The site on this Sphingobium DUF3168 domain-containing protein poses a mixed chemical problem. Aromatic and aliphatic side chains, which favor burial, lie among acidic residues and backbone groups, which need polar partners once water is displaced. The binder, a 120-residue nanobody, has to accommodate both. All structures and binding outcomes described here are computed from models of the complex, and none is measured.

Target sequence: MIHHAAPIGRPGPGLPARRSADPLPQLLRQLAARAGDACLFDHVASRPWCSAMFQGRRHAITLRLEGADTGARADALTTGLPDMEWSLSGHFVADMVVDERLDRADGVTLILSALTIEDW

Starting nanobody: QVKLQQSGGGLVQPGGSLRLSCAASESVSGLQIEGWYRQAPGNQRELVATIIKGDRTRYADSVKGRFTISRDNAKNTVYLQMNNLEPGDTAVYYCNLEQISRHPPDPDYWGQGTQVTVSS

Numbering is sequential along each chain and follows no antibody scheme. Every swap is in the binder, and each mutant is built on, and compared with, the best design so far.

## Mutant 1: R58D

R58D scores below the starting design. In CDR2, the arginine lies against target M53, F54 and W120 and hydrogen-bonds to the E118 backbone. With aspartate, no reliable binding mode emerges. The short, negative side chain probably cannot replace either the packing or the hydrogen bond.

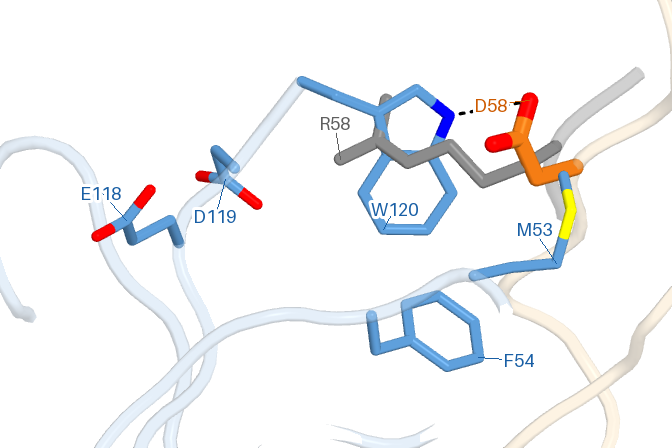
R58D near target M53, F54, E118 and W120, with the old side chain gray, the new one orange and target residues blue. Throughout, dashed lines are the polar contacts of just the one model drawn; the text goes by what most predictions agree on, which may be fewer bonds.

## Mutant 2: I33P+S101L+R102F

I33P+S101L+R102F is predicted to be deleterious. Originally, CDR1 residue I33 contacts target W49 and F54, while in CDR3, S101 makes a backbone hydrogen bond to target R58 and R102 rests against target V97. The mutant's placement is uncertain. Proline may distort the backbone, but no swap is isolated.

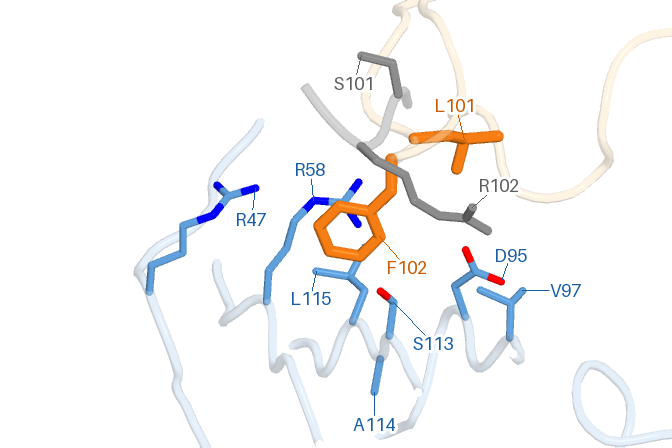
S101L and R102F overlaid on the earlier pose, near target R58, D95 and V97.

## Mutant 3: K53R+Y59R+P104A

K53R+Y59R+P104A outperforms the starting design in silico. In CDR2, K53 contacts target A94 and hydrogen-bonds to the V93 backbone. Arginine instead bonds to the backbones of target P82 and A94 and forms salt bridges with D83 and D95, as the pose shifts.

Binder position 59 trades a marginal contact with target M53 for one with W120, and position 104 makes no steady contact either way. Arginine's broad, positive guanidinium group at 53 is a plausible but unisolated cause. All three swaps are carried forward.

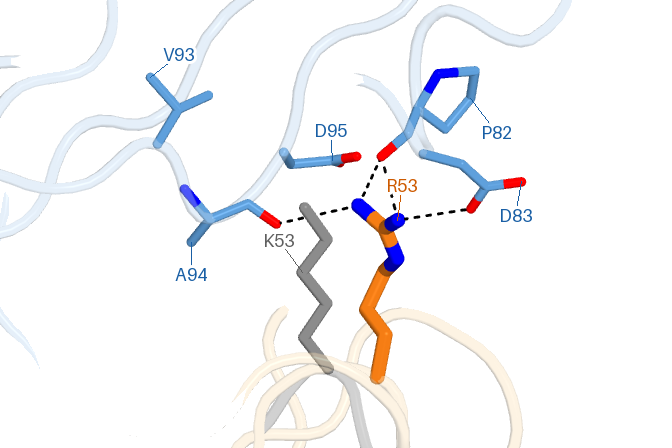
K53R beside target P82, D83, V93, A94 and D95.

## Mutant 4: G54F

G54F scores far above the best design so far and is retained. The CDR2 glycine has no steady target contact, whereas phenylalanine grazes target P82, D83, F92 and V93. The pose shifts: binder I33 gains target W49, and framework L47 exchanges W120 for A52 and M53. The ring's own contacts are light, so the benefit may come from reseating the nanobody.

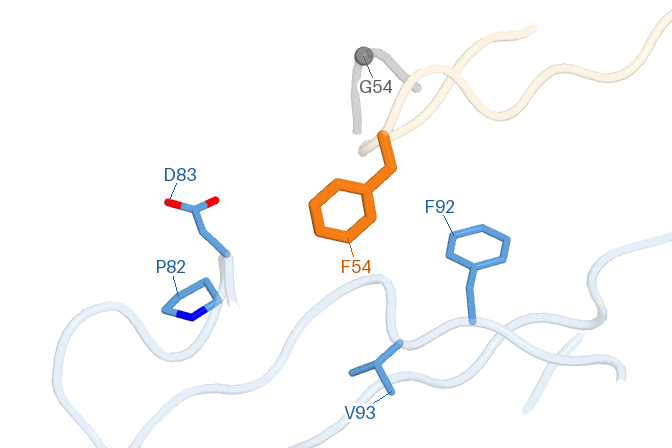
G54F near target P82, D83, F92 and V93, with the old binder overlaid on the new pose.

## Mutant 5: R56I+R58F+R102I

R56I+R58F+R102I underperforms by a wide margin in silico. In the best design so far, CDR2 residue R56 contacts target F92 and pairs with D119, while binder R102 contacts V97 and pairs with D99. The hydrophobic replacements can supply neither these salt bridges nor an arginine-like bond to target E118, which may explain why no dependable pose is found.

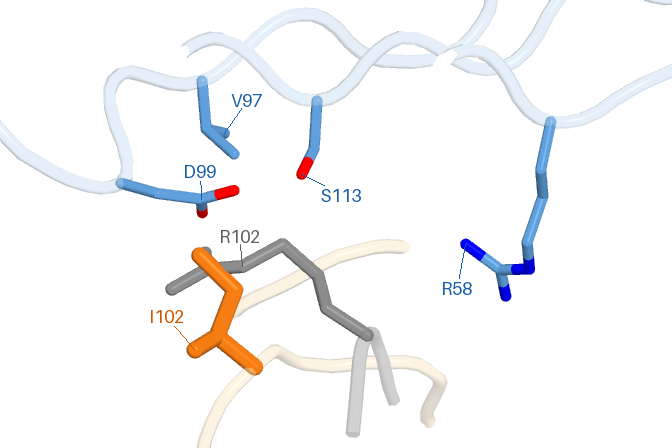
R102I overlaid on the earlier pose, near target V97, D99 and S113.

## Mutant 6: R53L+R56Y+R102K

R53L+R56Y+R102K is predicted to be strongly deleterious. The original arginines pair with target D95, D119 and D99, respectively, and the mutant cannot be placed with confidence. Lysine preserves the charge at 102, but leucine and tyrosine leave two aspartates without their positive partners, a likely cost.

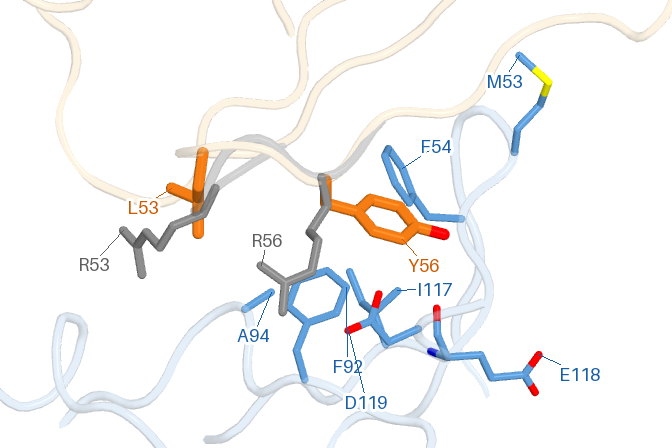
R53L and R56Y overlaid on the earlier pose, near target F92, A94 and D119.

## Mutant 7: R56F+R58H+R59A

R56F+R58H+R59A scores far below the best design so far, with an unresolved binding mode. Binder R59 only brushes target M53, so the other swaps are likelier causes. Phenylalanine cannot form a salt bridge with target D119, and histidine has less reach than arginine toward the E118 backbone.

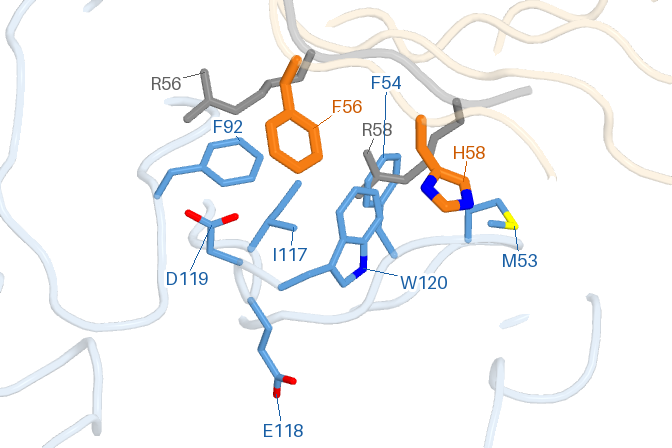
R56F and R58H near target F54, F92, E118 and D119.

## Mutant 8: L31M+R53P+R59F

A large predicted loss follows L31M+R53P+R59F. CDR1 residue L31 sits against target A94 and D95, which methionine only skims. Proline at 53 contacts target F92 and A94 but gives up arginine's backbone hydrogen bond and D95 salt bridge, while binder F59 finds no steady partner. The pose shifts, and the added nonpolar contact appears not to compensate.

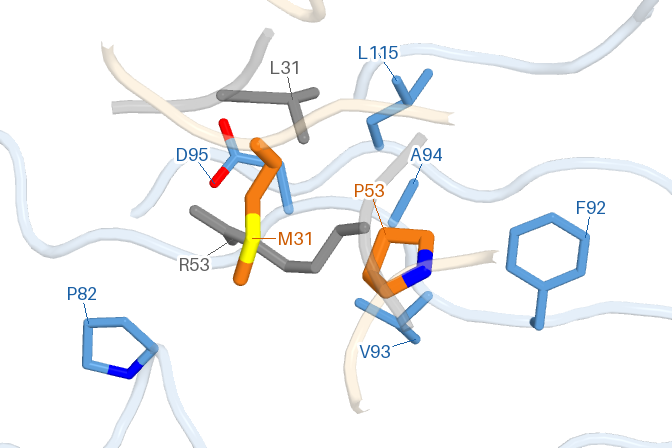
L31M and R53P near target P82, F92, A94 and D95.

## Mutant 9: L31N+R53M+I100W

L31N+R53M+I100W markedly underperforms in silico. Asparagine adds hydrogen bonds to target D95 and the A94 backbone. In CDR3, tryptophan extends isoleucine's contact with target W49 to A94, L115 and I117. However, binder M53 lacks arginine's polar bonds, and the shifted pose separates binder I33 from W49 and L47 from target A52 and M53. These losses may outweigh the local gains.

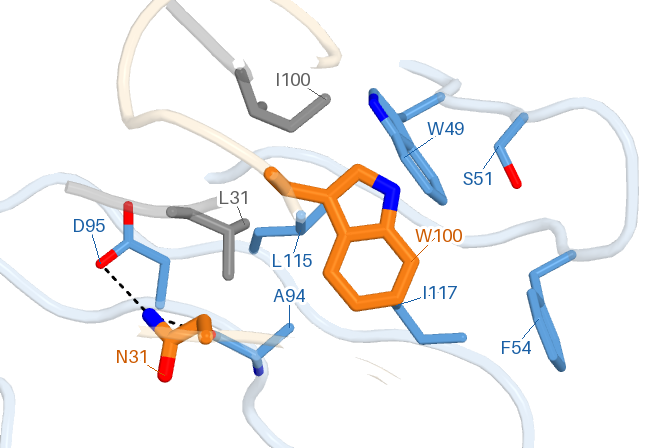
L31N and I100W near target W49, A94, D95, L115 and I117.

## Mutant 10: I33W+R56D+R58G

I33W+R56D+R58G is predicted to be highly deleterious and yields no trustworthy pose. Binder I33 fits against target W49, S51, A52 and F54, where tryptophan may be too bulky. Aspartate at 56 would put like charge beside target D119, and glycine removes the side chain at 58. Any of these could contribute.

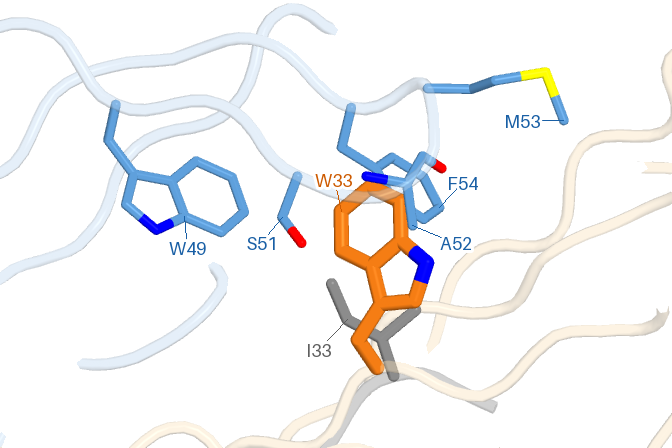
I33W overlaid on the earlier pose, near target W49, S51, A52 and F54.

## Mutant 11: I51F+I52L+S101G

I51F+I52L+S101G scores far below the best design so far. Both CDR2 isoleucines touch target F54, I51 only lightly, and neither replacement does, although L52 keeps the contact with target F92. Glycine preserves the backbone bond to target R58. Binder R58 gains a salt bridge with target D119 in the shifted pose, but disrupted hydrophobic packing probably matters more.

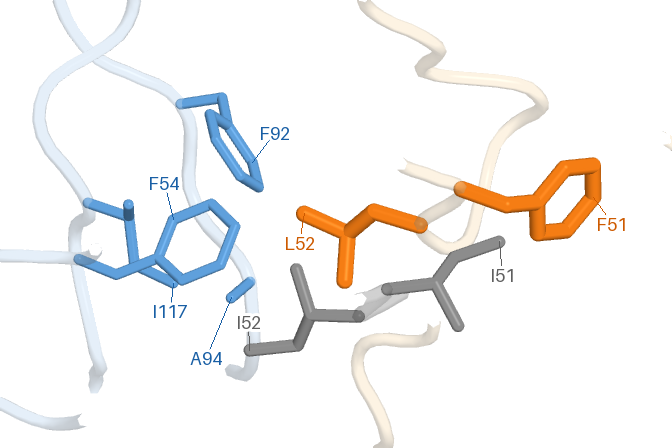
I51F and I52L near target F54, F92, A94 and I117.

## Mutant 12: F54Y

Binder F54Y is predicted to be strongly deleterious. Tyrosine loses phenylalanine's light contacts around target P82 and F92. The pose shifts, parting binder I33 from target W49 and L47 from A52, although binder R53 gains a salt bridge with D83. The added hydroxyl may be hard to accommodate in the previous arrangement.

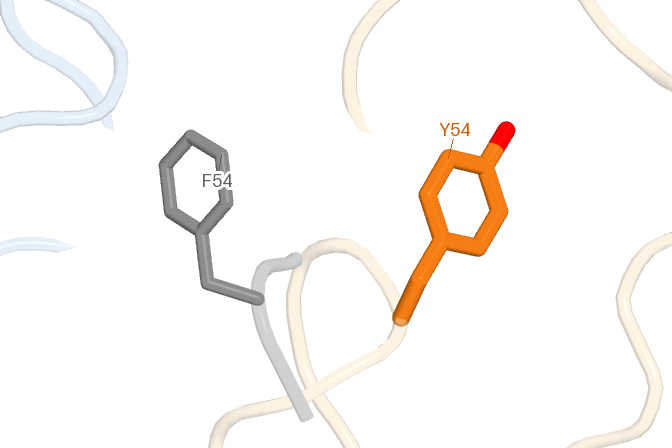
Binder F54Y, with the old binder overlaid on the new pose and no target residue close enough to be drawn.

## Mutant 13: R53Y+R56N+T57Y

R53Y+R56N+T57Y scores well below the best design so far, and its orientation is uncertain. Binder T57 has only a glancing contact with target F54, whereas the arginines pair with target D95 and D119. Tyrosine and asparagine can donate hydrogen bonds but are neutral, suggesting that polarity alone is insufficient.

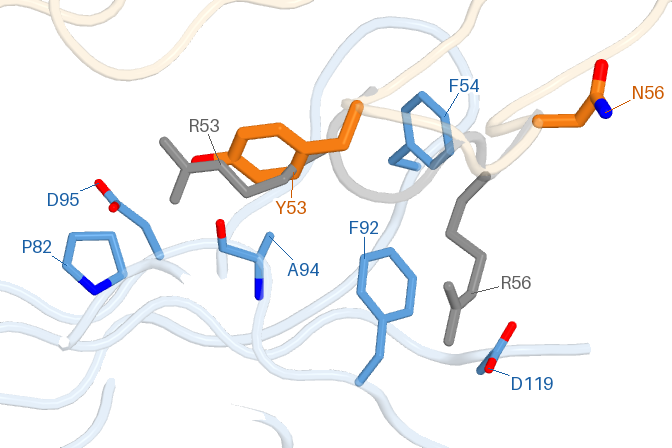
R53Y and R56N overlaid on the earlier pose, near target F92, A94, D95 and D119.

## Mutant 14: I51L

I51L underperforms severely in silico, leaving no credible pose. The isoleucine scarcely reaches target F54, so direct contacts do not explain the result. Its branching next to the backbone, which both leucine and phenylalanine lack, may help support CDR2.

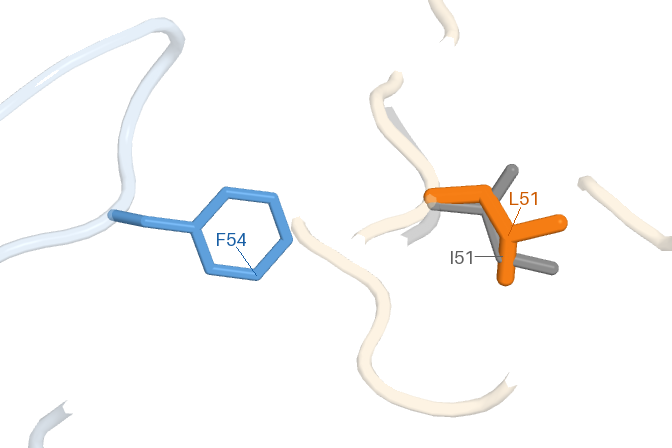
I51L overlaid on the earlier pose, near target F54.

## Mutant 15: L31A

For L31A, the predicted effect is strongly deleterious. Alanine retains leucine's contact with target D95 but loses A94, while binder L47 and T50 lose target A52. New contacts elsewhere, including a salt bridge from binder R53 to target D83, do not compensate. Leucine's size and shape probably help seat CDR1.

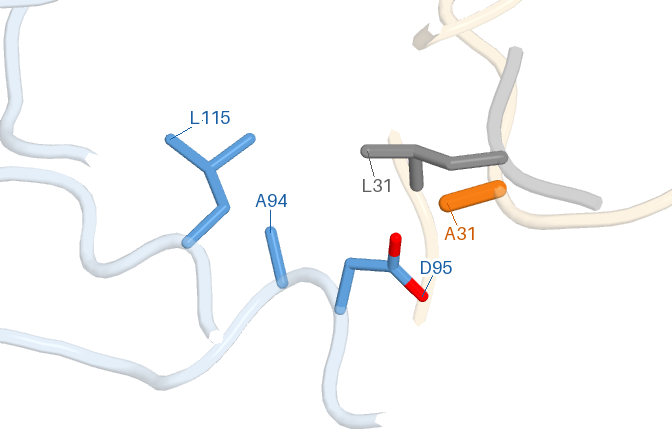
L31A near target A94, D95 and L115.

## Mutant 16: R53H+R56H+R58Y

R53H+R56H+R58Y scores far lower than the best design so far, without a well-defined complex. Histidine is shorter than arginine and mostly neutral, making it an unlikely substitute at target D95 and D119. Tyrosine might cover target M53 and F54 but need not reproduce the bond to the E118 backbone.

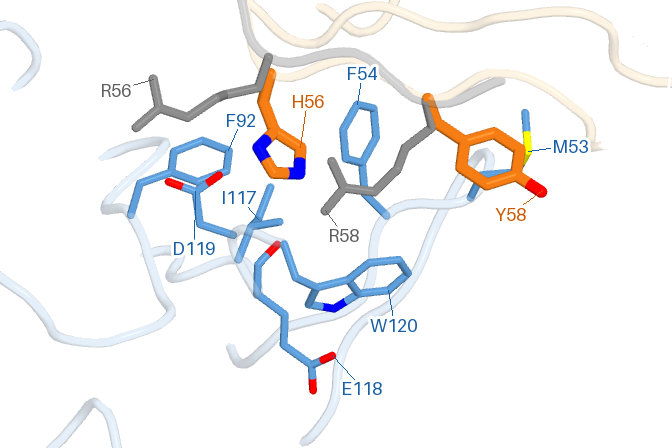
R56H and R58Y overlaid on the earlier pose, near target M53, F54, E118 and D119.

## Mutant 17: R56W+R58F+S101Y

R56W+R58F+S101Y greatly underperforms in silico and cannot be positioned reliably. The swaps remove the arginines that bond to target D119 and E118 and add bulk beside target R58. Aromatic rings might seem suited to target F54 and F92, but arginine offers both a packing surface and a charged tip.

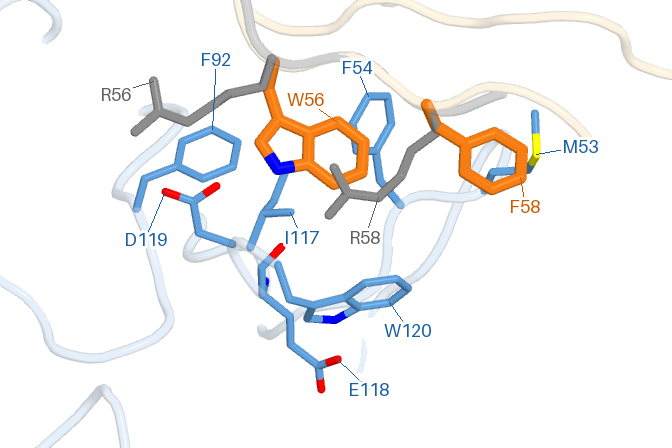
R56W and R58F overlaid on the earlier pose, near target F54, F92, E118 and D119.

## Mutant 18: V28I+T50S+D106E

V28I+T50S+D106E is predicted to be beneficial, and all three swaps are kept. In CDR2, T50 rests against target A52 and F54, whereas serine hydrogen-bonds to the A52 backbone. Losing the methyl group may let the hydroxyl approach more favorably. Binder positions 28 and 106 have no steady target contact before or after, though indirect contributions remain possible.

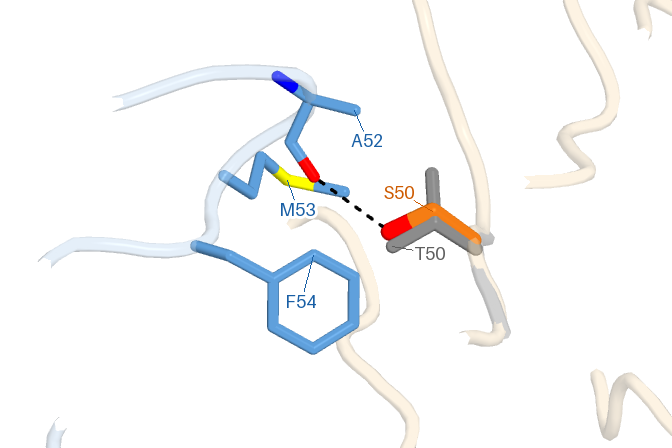
T50S beside target A52, M53 and F54.

## What the predictions favor

The best design overall is mutant 18, which carries V28I+T50S+K53R+G54F+Y59R+P104A+D106E. It scores far above the start, and its interface is modelled with confidence.

Final nanobody: QVKLQQSGGGLVQPGGSLRLSCAASESISGLQIEGWYRQAPGNQRELVASIIRFDRTRRADSVKGRFTISRDNAKNTVYLQMNNLEPGDTAVYYCNLEQISRHAPEPDYWGQGTQVTVSS

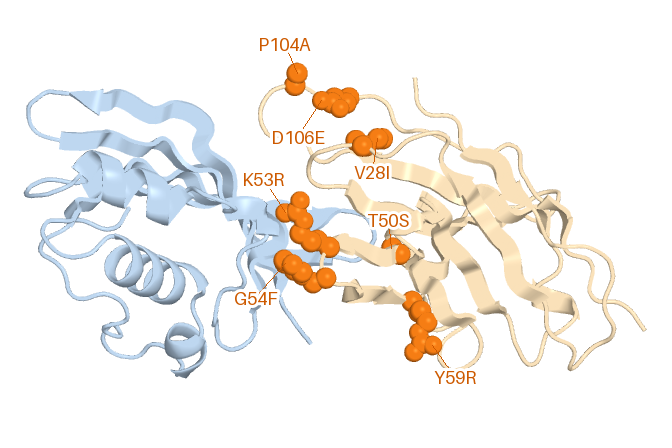
The final complex, with the target pale blue, the binder pale orange and side chains that differ from the start shown as orange spheres.

The predictions favor long, positive side chains at the acidic positions. Binder R53 pairs with target D95, R56 with D119 and R102 with D99, while binder R58 covers target M53, F54 and W120 and bonds to the M53 and E118 backbones. Every mutant that removes one of these arginines scores lower, although only position 58 is tested alone.

The nonpolar surface favors closely fitted aliphatic residues: binder L31 at target A94, I33 and I100 at W49, L47 at A52 and M53, and I52 at F54 and F92. Binder S50 and E98 add hydrogen bonds to the target's A52 backbone and S51, respectively. Single swaps support binder L31, I51 and F54, even though the last two touch the target only lightly.

The changes to avoid, on these predictions, are replacing the interface arginines with neutral or acidic residues, shrinking binder L31, altering the branching of I51 and adding a hydroxyl to binder F54.